# Shaping a nanobody against a TusA family sulfurtransferase

The starting design was a nanobody, modelled against a TusA family sulfurtransferase from Oceanospirillales, possibly a single domain of that protein.

Target: MNKQPLSLEGATLPFWRYCSGEQQVIEFDSTGCECPLPMMNAMAGLERIARTGETLVMINGFEPQGLYERVRGCFAWRVEALDERRVMVVFTACDGCESHDFSDRYCKGG

Starting nanobody: EVQLVESGGGLVQAGGSLRLSCVASGIELNDNAMAWYRQPPGNERDWVATIVNGDTYYADSVKGRFTVSRDNAKNTLYLQMNSLEPEDTATYYCWDPENAIWGQGTLVTVSS

Modelled complex:
Amino acid sequence: MNKQPLSLEGATLPFWRYCSGEQQVIEFDSTGCECPLPMMNAMAGLERIARTGETLVMINGFEPQGLYERVRGCFAWRVEALDERRVMVVFTACDGCESHDFSDRYCKGG
Amino acid sequence: EVQLVESGGGLVQAGGSLRLSCVASGIELNDNAMAWYRQPPGNERDWVATIVNGDTYYADSVKGRFTVSRDNAKNTLYLQMNSLEPEDTATYYCWDPENAIWGQGTLVTVSS
């Protein structure tokens, strides 16, 4: 897979972009990162895919339940075990969610 | 041309200290997010520490022993590593998410 670095506003972790079949994917890995880094980067990625129609892949040490609560209704997601310590969460935007409020990017109160 | 250059690595005995530097050129660090990663021999690159807007965050394995900081006048990111353990042996990289660039790395070897 020919992953290319992606400069993304609001991101603090490395993002990568690539094609998987006909899908354009952006990806980051927040495994082992302290709160709020997983949330900050996920929201930056979600804000982008809401505009572009790309797929966001989030690799993390656990399922980010607080994130799901913040984005329910505007994004669909599926979860796969990547290995014994990591999960892969795959997000896609629902129609009409470009105006979603992405400003709540910290782990405070989930 | 935007570049990040790490330095300060070397061989140190367990319990010792090192201070790594990452000098940026072609950009100003200001209050932008910057991070340290490390790649232990034969392993993937792991997150170590991040500084953003003066706030600092650390991996559990280094919390209390490592301190990330920056000096904007010198356009330099630092990692102060205290109470070093053999498990800290790795090539250390700085990362600039705004420009999506890595430094070249500096090797730290901690002997017991």
């Amino acid at each position: 897979m020919n992953k290319q670095p992606l400069s993304l506003e609001g991101a603090t972790l490395p993002f990568w972009r690539y094609c998987s079949g006909e899908q354009q994917v952006i990806e980051f890995d927040s495994t082992g990162c302290e709160c709020p880094l997983p949330m900050m980067n996920a929201m930056a990625g979600l804000e982008r895919i809401a505009r572009t129609g790309e797929t966001l892949v989030m690799i993390n040490g656990f399922e980010p339940q607080g994130l799901y609560e913040r984005v329910r209704g505007c994004f669909a997601w599926r979860v796969e075990a990547l290995d014994e310590r990591r999960v892969m969460v795959v997000f896609t935007a629902c129609d009409g969610c470009e105006s979603h409020d992405f400003s709540d990017r910290y782990c405070k109160g989930g | 041309e935007v570049q990040l250059v790490e330095s300060g690595g070397g061989l140190v005995q367990a319990g010792g200290s090192l201070r790594l530097s990452c000098v940026a050129s072609g950009i100003e660090l200001n209050d932008n997010a910057m991070a340290w990663y490390r790649q232990p021999p034969g392993n993937e690159r792991d997150w170590v520490a991040t500084i953003v807007n003066g706030d600092t965050y650390y991996a559990d394995s280094v919390k209390g022993r490592f301190t990330v900081s920056r000096d904007n006048a010198k356009n330099t990111l630092y990692l102060q590593m205290n109470s070093l353990e053999p498990e800290d042996t790795a090539t250390y990289y700085c990362w600039d998410p705004e420009n999506a660039i890595w430094g070249q790395g500096t090797l730290v070897t901690v002997s017991s």

Numbering runs sequentially along each chain, without an antibody scheme. Every structure and outcome here was predicted by computer, and none was checked by experiment.

The nanobody sat mainly on two stretches of the target. Along the first, a loop, the binder's A33 and P97 met target T12, its W95 covered L13 and P14, and its framework Y37 and W102 also reached P14. Binder E98 and A100 lay by target S7.

The second stretch ran from a loop into a helix. There, binder W47 rested against target G32, C33 and L37, T50 against L37, and Y57 against E34, P36 and L37. Target E34 also made a hydrogen bond with the binder's Y58 backbone and a salt bridge with its K63.

Each variant was compared with the baseline, the best design up to that point.

## A100E

We began in the binder's CDR3, where A100, lying against target S7, became glutamate. Predicted binding was weaker, and the baseline stood. No reliable pose emerged, but a longer, charged side chain may have been hard to fit where a methyl group had been.

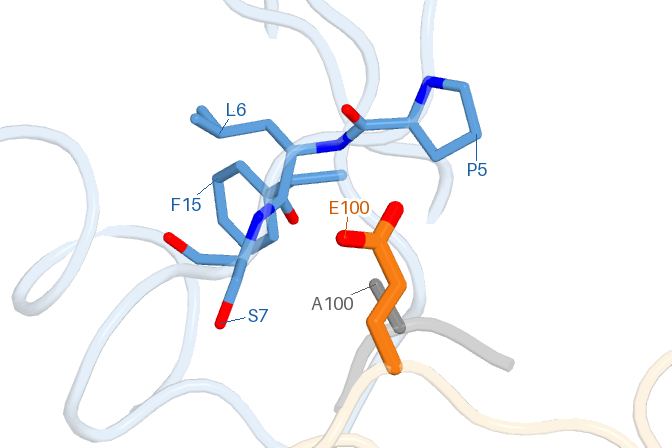
A100E near target P5, L6, S7 and F15, with the old side chain in gray, the new one in orange and target residues in blue. Only one of the repeated predictions is pictured each time, with dashes for its possible hydrogen bonds; some don't hold up in repeat predictions, and the text doesn't count them.

## N99S

Next door, binder N99, which only grazed target S7, was shortened to serine. This variant outperformed in silico and became the baseline. The serine had no lasting contact with the target, so the contacts did not explain the gain.

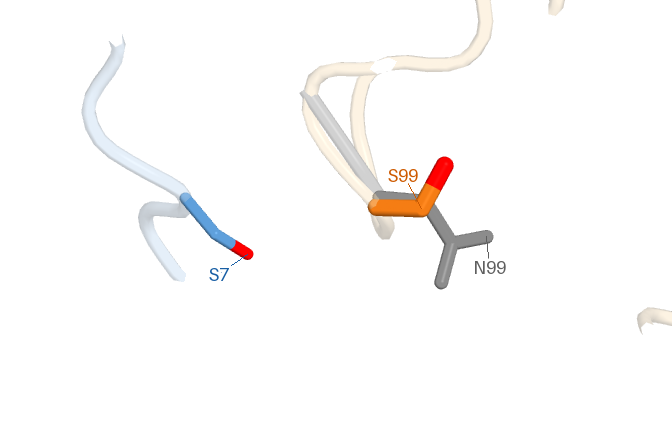
N99S beside target S7.

## W95Q

Binder W95 in CDR3 spread its ring over target L13 and P14. With glutamine there, the design was predicted to bind better, and the mutation was carried forward.

Glutamine only brushed P14, and binder A100 left S7. However, binder P97 now reached target L13, while E98 gained a backbone-to-backbone hydrogen bond with L8 and a contact with E9. The smaller residue may have let this particular CDR3 settle differently against the target loop.

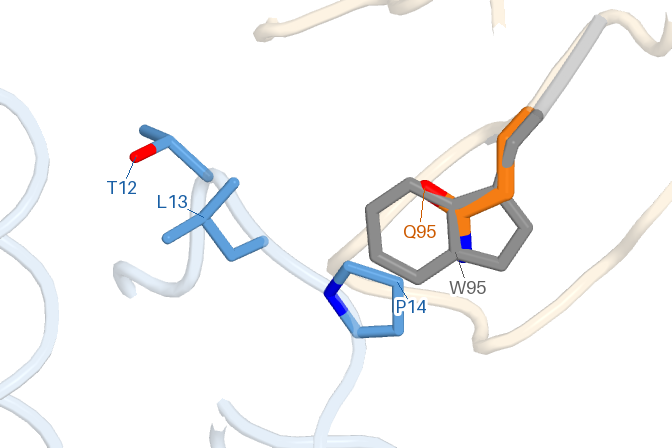
W95Q with target T12, L13 and P14.

## E98K

Binder E98 now ran along the target loop, touching E9 and hydrogen bonding with S7, L8 and the G10 backbone. Reversing its charge with lysine was strongly disfavored by the calculation, and glutamate stayed. The complex could not be placed with confidence. A carboxylate can accept hydrogen bonds from backbone amides and lysine's amine cannot, which may have mattered here.

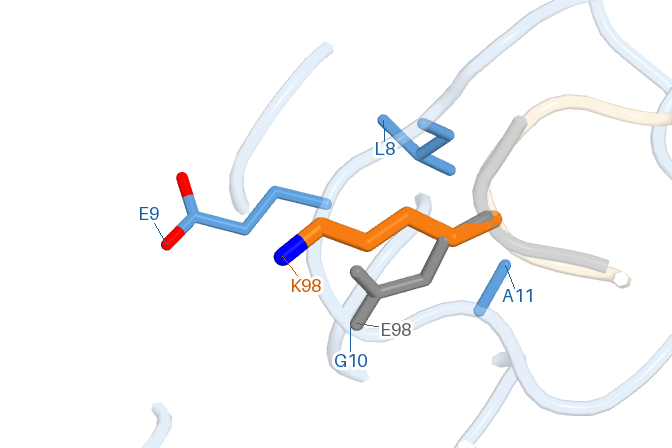
E98K laid onto the earlier design's pose, beside target L8, E9, G10 and A11.

## Y57L

Over in CDR2, binder Y57 lay across target E34, P36 and L37, where the loop meets the helix. Leucine took its place, and predicted binding was much weaker, with no dependable pose. Leucine is hydrophobic but lacks a flat ring, so hydrophobicity alone seemed insufficient.

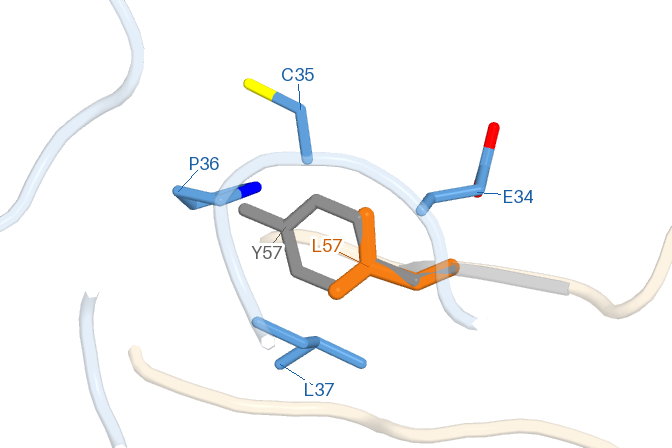
Y57L laid onto the earlier design's pose, with target E34, C35, P36 and L37.

## Y57G

Glycine at the same position removed the side chain that covered those target residues. The variant underperformed badly in silico, and its placement was uncertain. It presumably left target P36 and L37 exposed, and may also have loosened CDR2.

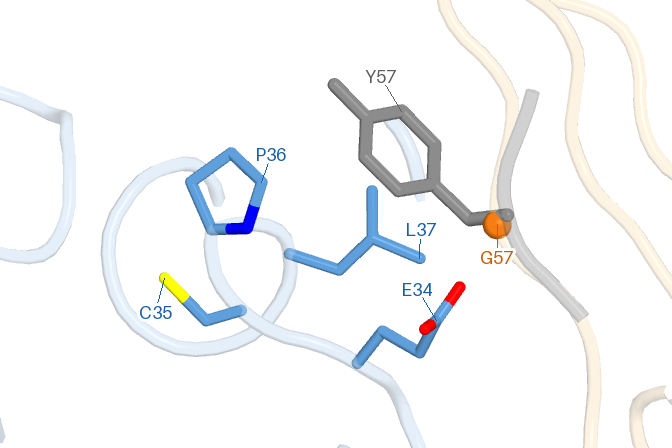
Y57G laid onto the earlier design's pose, with target E34, C35, P36 and L37.

## Y57E

Glutamate then replaced the same tyrosine, offering an acid to the patch around target P36. This was expected to be a far weaker binder, so Y57 remained. No convincing pose was found. Repulsion from target E34 was possible, but loss of the ring was what the three substitutions shared.

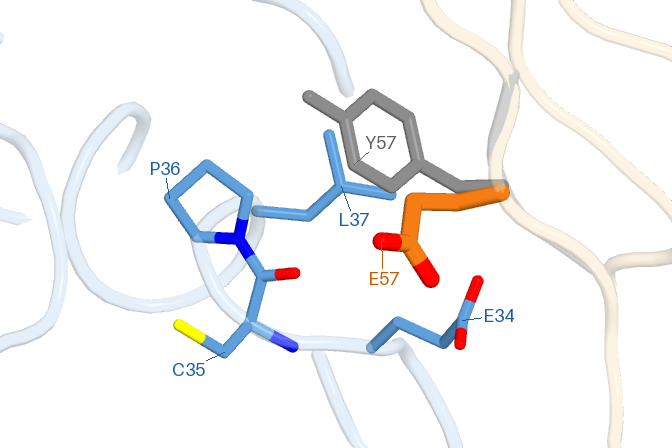
Y57E laid onto the earlier design's pose, with target E34, C35, P36 and L37.

## V52F, Q95W and P97S

Three binder mutations came together. V52 in CDR2, which had no consistent target contact, became phenylalanine. Q95, just brushing target P14, returned to tryptophan. P97, against target A11, T12 and L13, became serine. The combination was predicted to bind far better, and all three entered the baseline.

F52 reached target T12 and the helix residue M40, W95 covered T12, L13 and P14, and S97 lightly touched S7 and A11. Binder E44 gained a salt bridge with R86 on a target strand, and A100 returned to S7. Binder E98 gave up its contacts with L8, E9 and G10.

Tryptophan therefore belonged to a design that beat the glutamine version, despite the earlier result. Perhaps its value depended on having serine rather than rigid proline nearby, or perhaps the new hydrophobic contact at 52 carried the gain. No mutation could be credited alone.

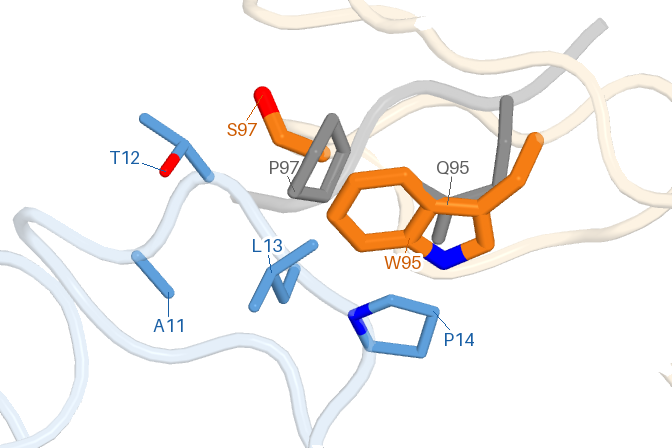
P97S and Q95W with target A11, T12, L13 and P14.

## M34Q

Binder M34 in CDR1, which made no regular contact with the target, was changed to glutamine. Predicted binding was about the same, and methionine was retained. Glutamine stayed clear of the target too, which probably explained the indifference.

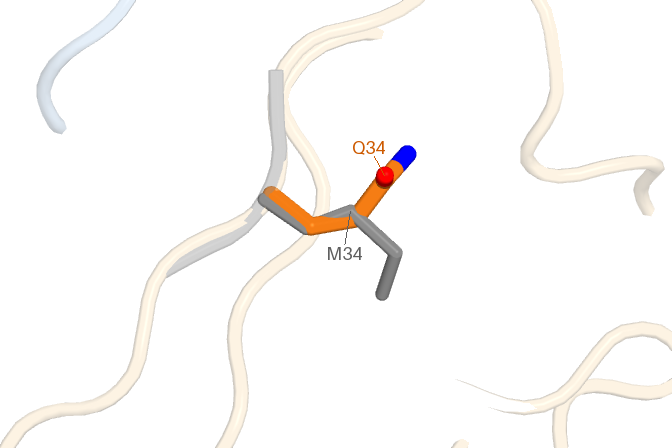
M34Q, with no target residue close enough to be drawn.

## E28A

Binder E28, also in CDR1 and not engaged with the target, became alanine. The calculation had no real preference, so the baseline was unchanged. Alanine formed no stable contact either, suggesting that this charge contributed little to the interface.

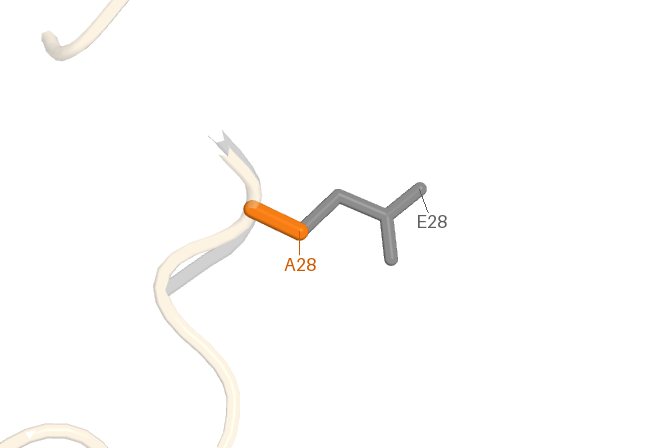
E28A, with no target residue close enough to be drawn.

## T50F

Binder T50 in CDR2 made light contact with target T12, L13 and L37. With phenylalanine there, the design was expected to be a much weaker binder and was dropped. It yielded no trustworthy pose. Threonine sat between the two target stretches, where a ring probably had too little room.

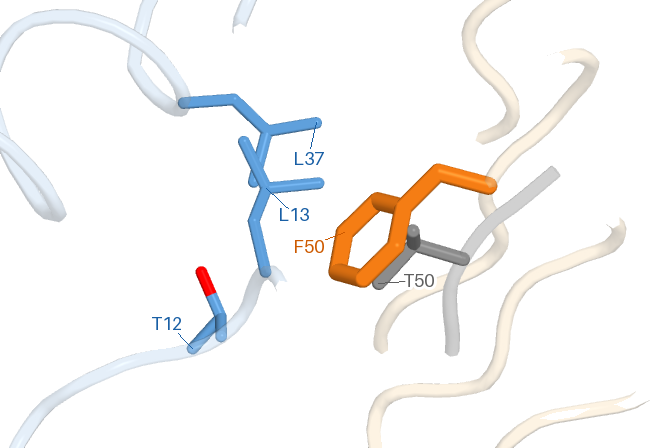
T50F among target T12, L13 and L37.

## A33M, Y58F and S97G

In this variant, binder A33, against target T12, became methionine. Y58, whose backbone bonded to target E34, became phenylalanine, and S97, skimming target S7 and A11, became glycine. The set was heavily disfavored by the calculation and was not kept.

The binding mode was unresolved. Crowding at T12, a lost hydroxyl or a floppier CDR3 could each have contributed.

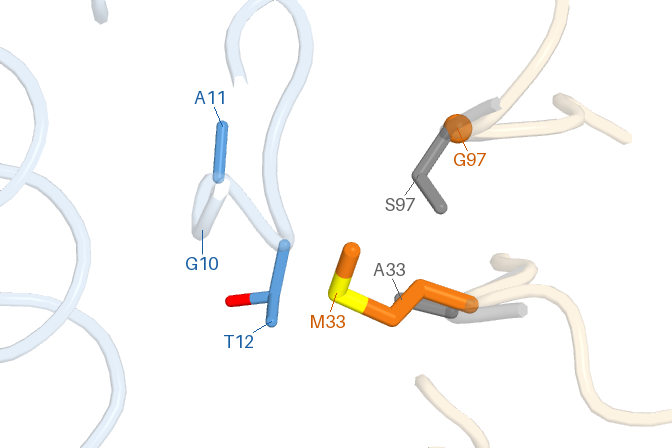
A33M and S97G near target G10, A11 and T12.

## A33V, Y58R and S97A

The same binder positions, facing target T12, E34 and the S7–A11 stretch respectively, next received valine, arginine and alanine. This variant underperformed in silico, leaving the baseline in place.

Each new residue kept its predecessor's contacts, but binder Y57 lost touch with target L37. A small shift of CDR2 may have been the cost, though we could not tell which mutation caused it.

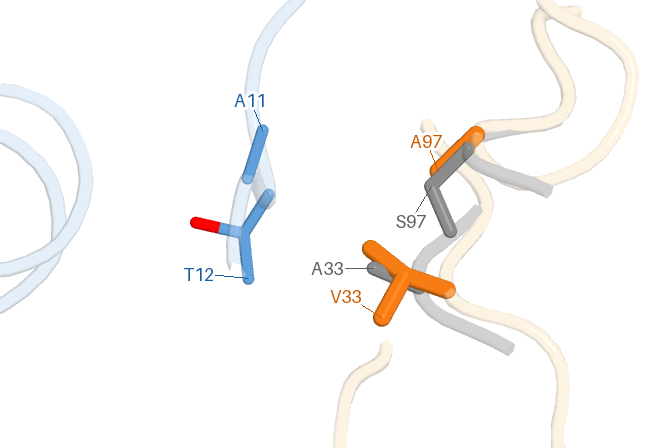
A33V and S97A beside target A11 and T12.

## F52L

Binder F52, bridging target T12 and M40, was exchanged for leucine. The two designs performed about equally in silico, and phenylalanine stayed. Leucine reached the same target residues, so this position seemed to accept a sizeable hydrophobic group with or without a ring.

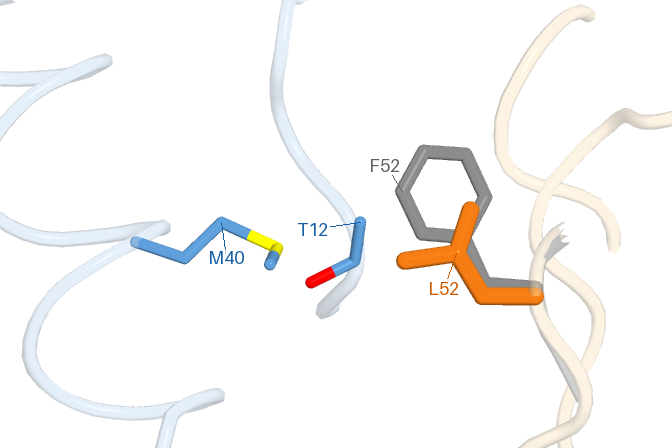
F52L with target T12 and M40.

## W95D

Binder W95, covering target T12, L13 and P14, became aspartate. Predicted binding was far weaker, no pose could be trusted, and tryptophan was kept. Neutral glutamine had been acceptable in an earlier setting, so polarity alone was an unlikely explanation. A short, charged group against this largely nonpolar patch was the more plausible problem.

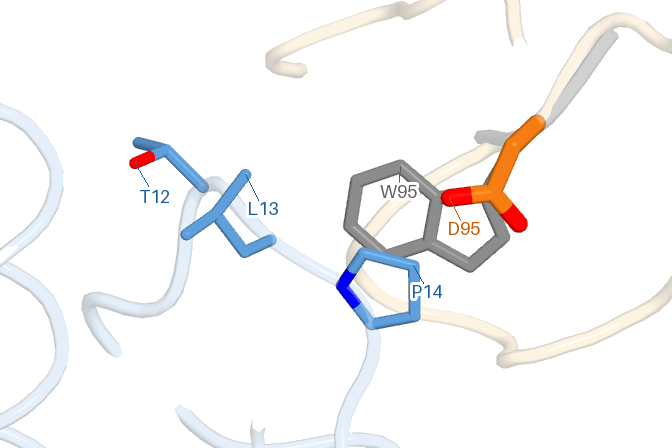
W95D laid onto the earlier design's pose, with target T12, L13 and P14.

## A33Q

Here binder A33, resting on target T12, changed alone to glutamine. The variant was predicted to bind much worse and was set aside. Glutamine still touched T12, so no lost contact accounted for the drop. Every larger residue tried here had appeared in a weaker prediction, suggesting a tight space, although only this variant isolated the position.

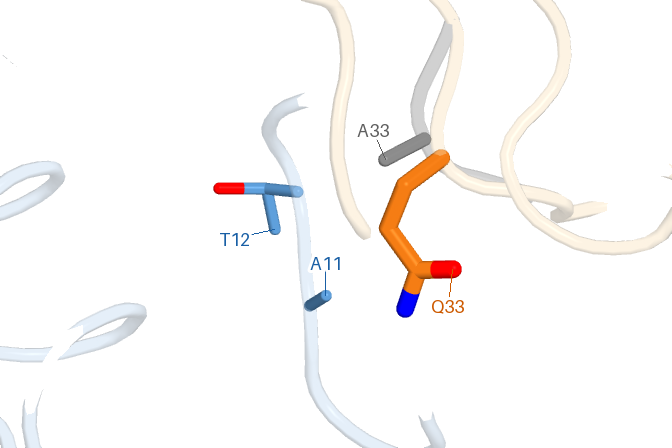
A33Q beside target A11 and T12.

## Y57R

Arginine replaced binder Y57 over target E34, P36 and L37. The calculation disfavored it by a wide margin, and tyrosine stayed. No well-defined pose emerged. Although arginine could in principle pair with E34, it fared like leucine, glycine and glutamate, pointing to the tyrosine ring's fit more than to charge.

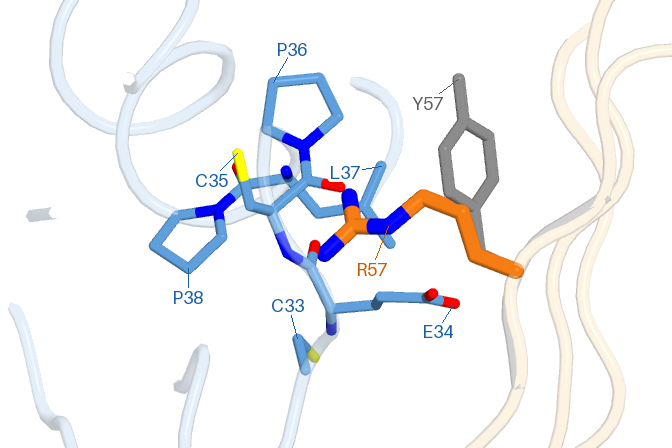
Y57R laid onto the earlier design's pose, with target residues C33 through P38.

## Y58T, S97E and E98H

Binder Y58, bonded through its backbone to target E34, became threonine. S97, lightly touching target S7 and A11, became glutamate, and E98, bonded through its backbone to S7, became histidine. Together they were expected to make a far weaker binder, and none was adopted.

T58 and H98 preserved those hydrogen bonds, while E97 added a backbone bond to S7 and pressed against A11. The contacts thus gave no explanation. Moving the negative charge along CDR3 or losing the ring at 58 might have mattered.

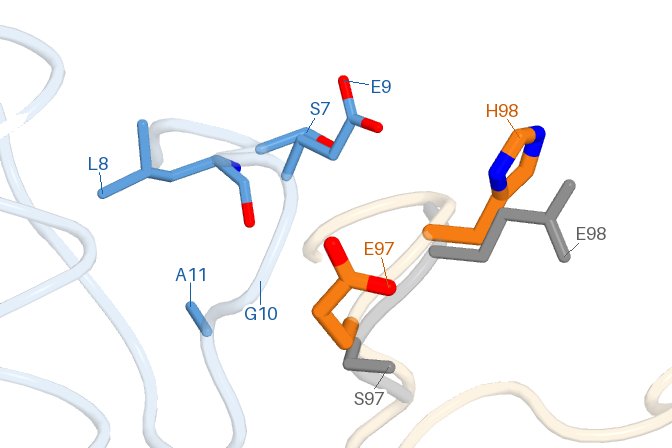
S97E and E98H along target S7, L8, E9, G10 and A11.

## A100F

Binder A100, against target S7, was enlarged to phenylalanine. Predicted binding was much weaker, and alanine was retained. The ring touched target L6, S7 and L8, but binder E98 lost its backbone hydrogen bond to S7. Taken with the glutamate result, this suggested that bulk here disturbed how CDR3 lay along the target.

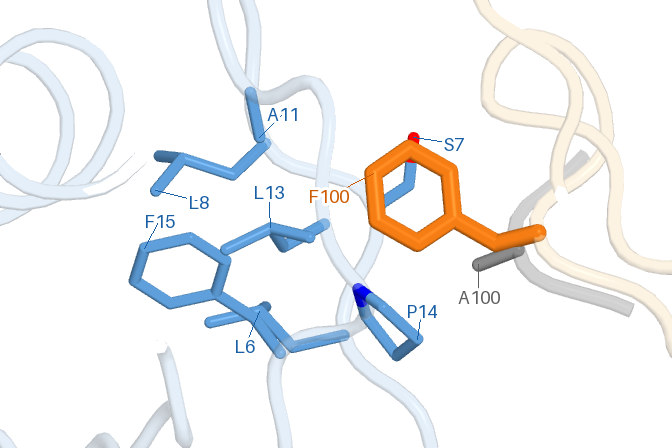
A100F with target L6, S7, L8, A11, L13, P14 and F15.

## What this target wants from a binder

The best design carried V52F, P97S and N99S, with its original W95 restored. It was predicted to bind far better than the start, through a confidently modelled interface.

Final nanobody: EVQLVESGGGLVQAGGSLRLSCVASGIELNDNAMAWYRQPPGNERDWVATIFNGDTYYADSVKGRFTVSRDNAKNTLYLQMNSLEPEDTATYYCWDSESAIWGQGTLVTVSS

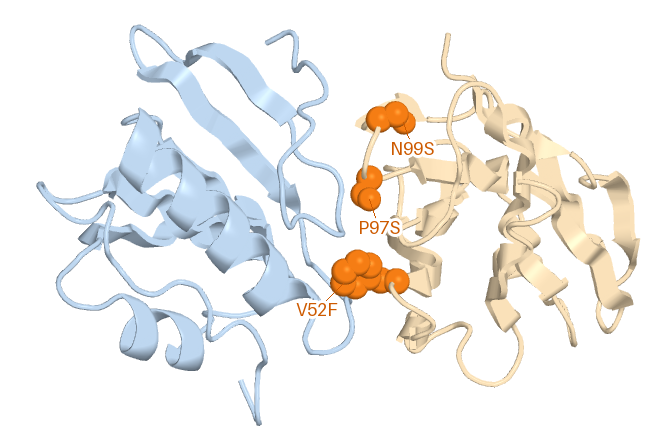
The whole final complex, with the target in pale blue, the binder in pale orange and side chains that differ from the start as orange spheres.

The predictions favored hydrophobic cover over both target stretches. Binder Y57 lay over target E34, P36 and L37 and accepted none of the replacements tried, though no other aromatic was tested. Binder W47 lay alongside it on the target. In the final setting, W95 suited target T12, L13 and P14, supported by binder Y37 and W102 at P14, with W102 also reaching W16. At binder position 52, either phenylalanine or leucine served against target T12 and M40.

Polar contacts completed the modelled interface: binder K63 and the Y58 backbone with target E34, binder E44 with target R86, and the binder's E98 backbone with target S7. The salt bridges, like the other framework contacts, were never tested by mutation.

The calculations preferred small residues at binder positions 33, 50 and 100, serine over asparagine at 99, and glutamate at 98. They disfavored aspartate at 95, lysine at 98, and extra bulk in the tight spots, even when that bulk touched more of the target.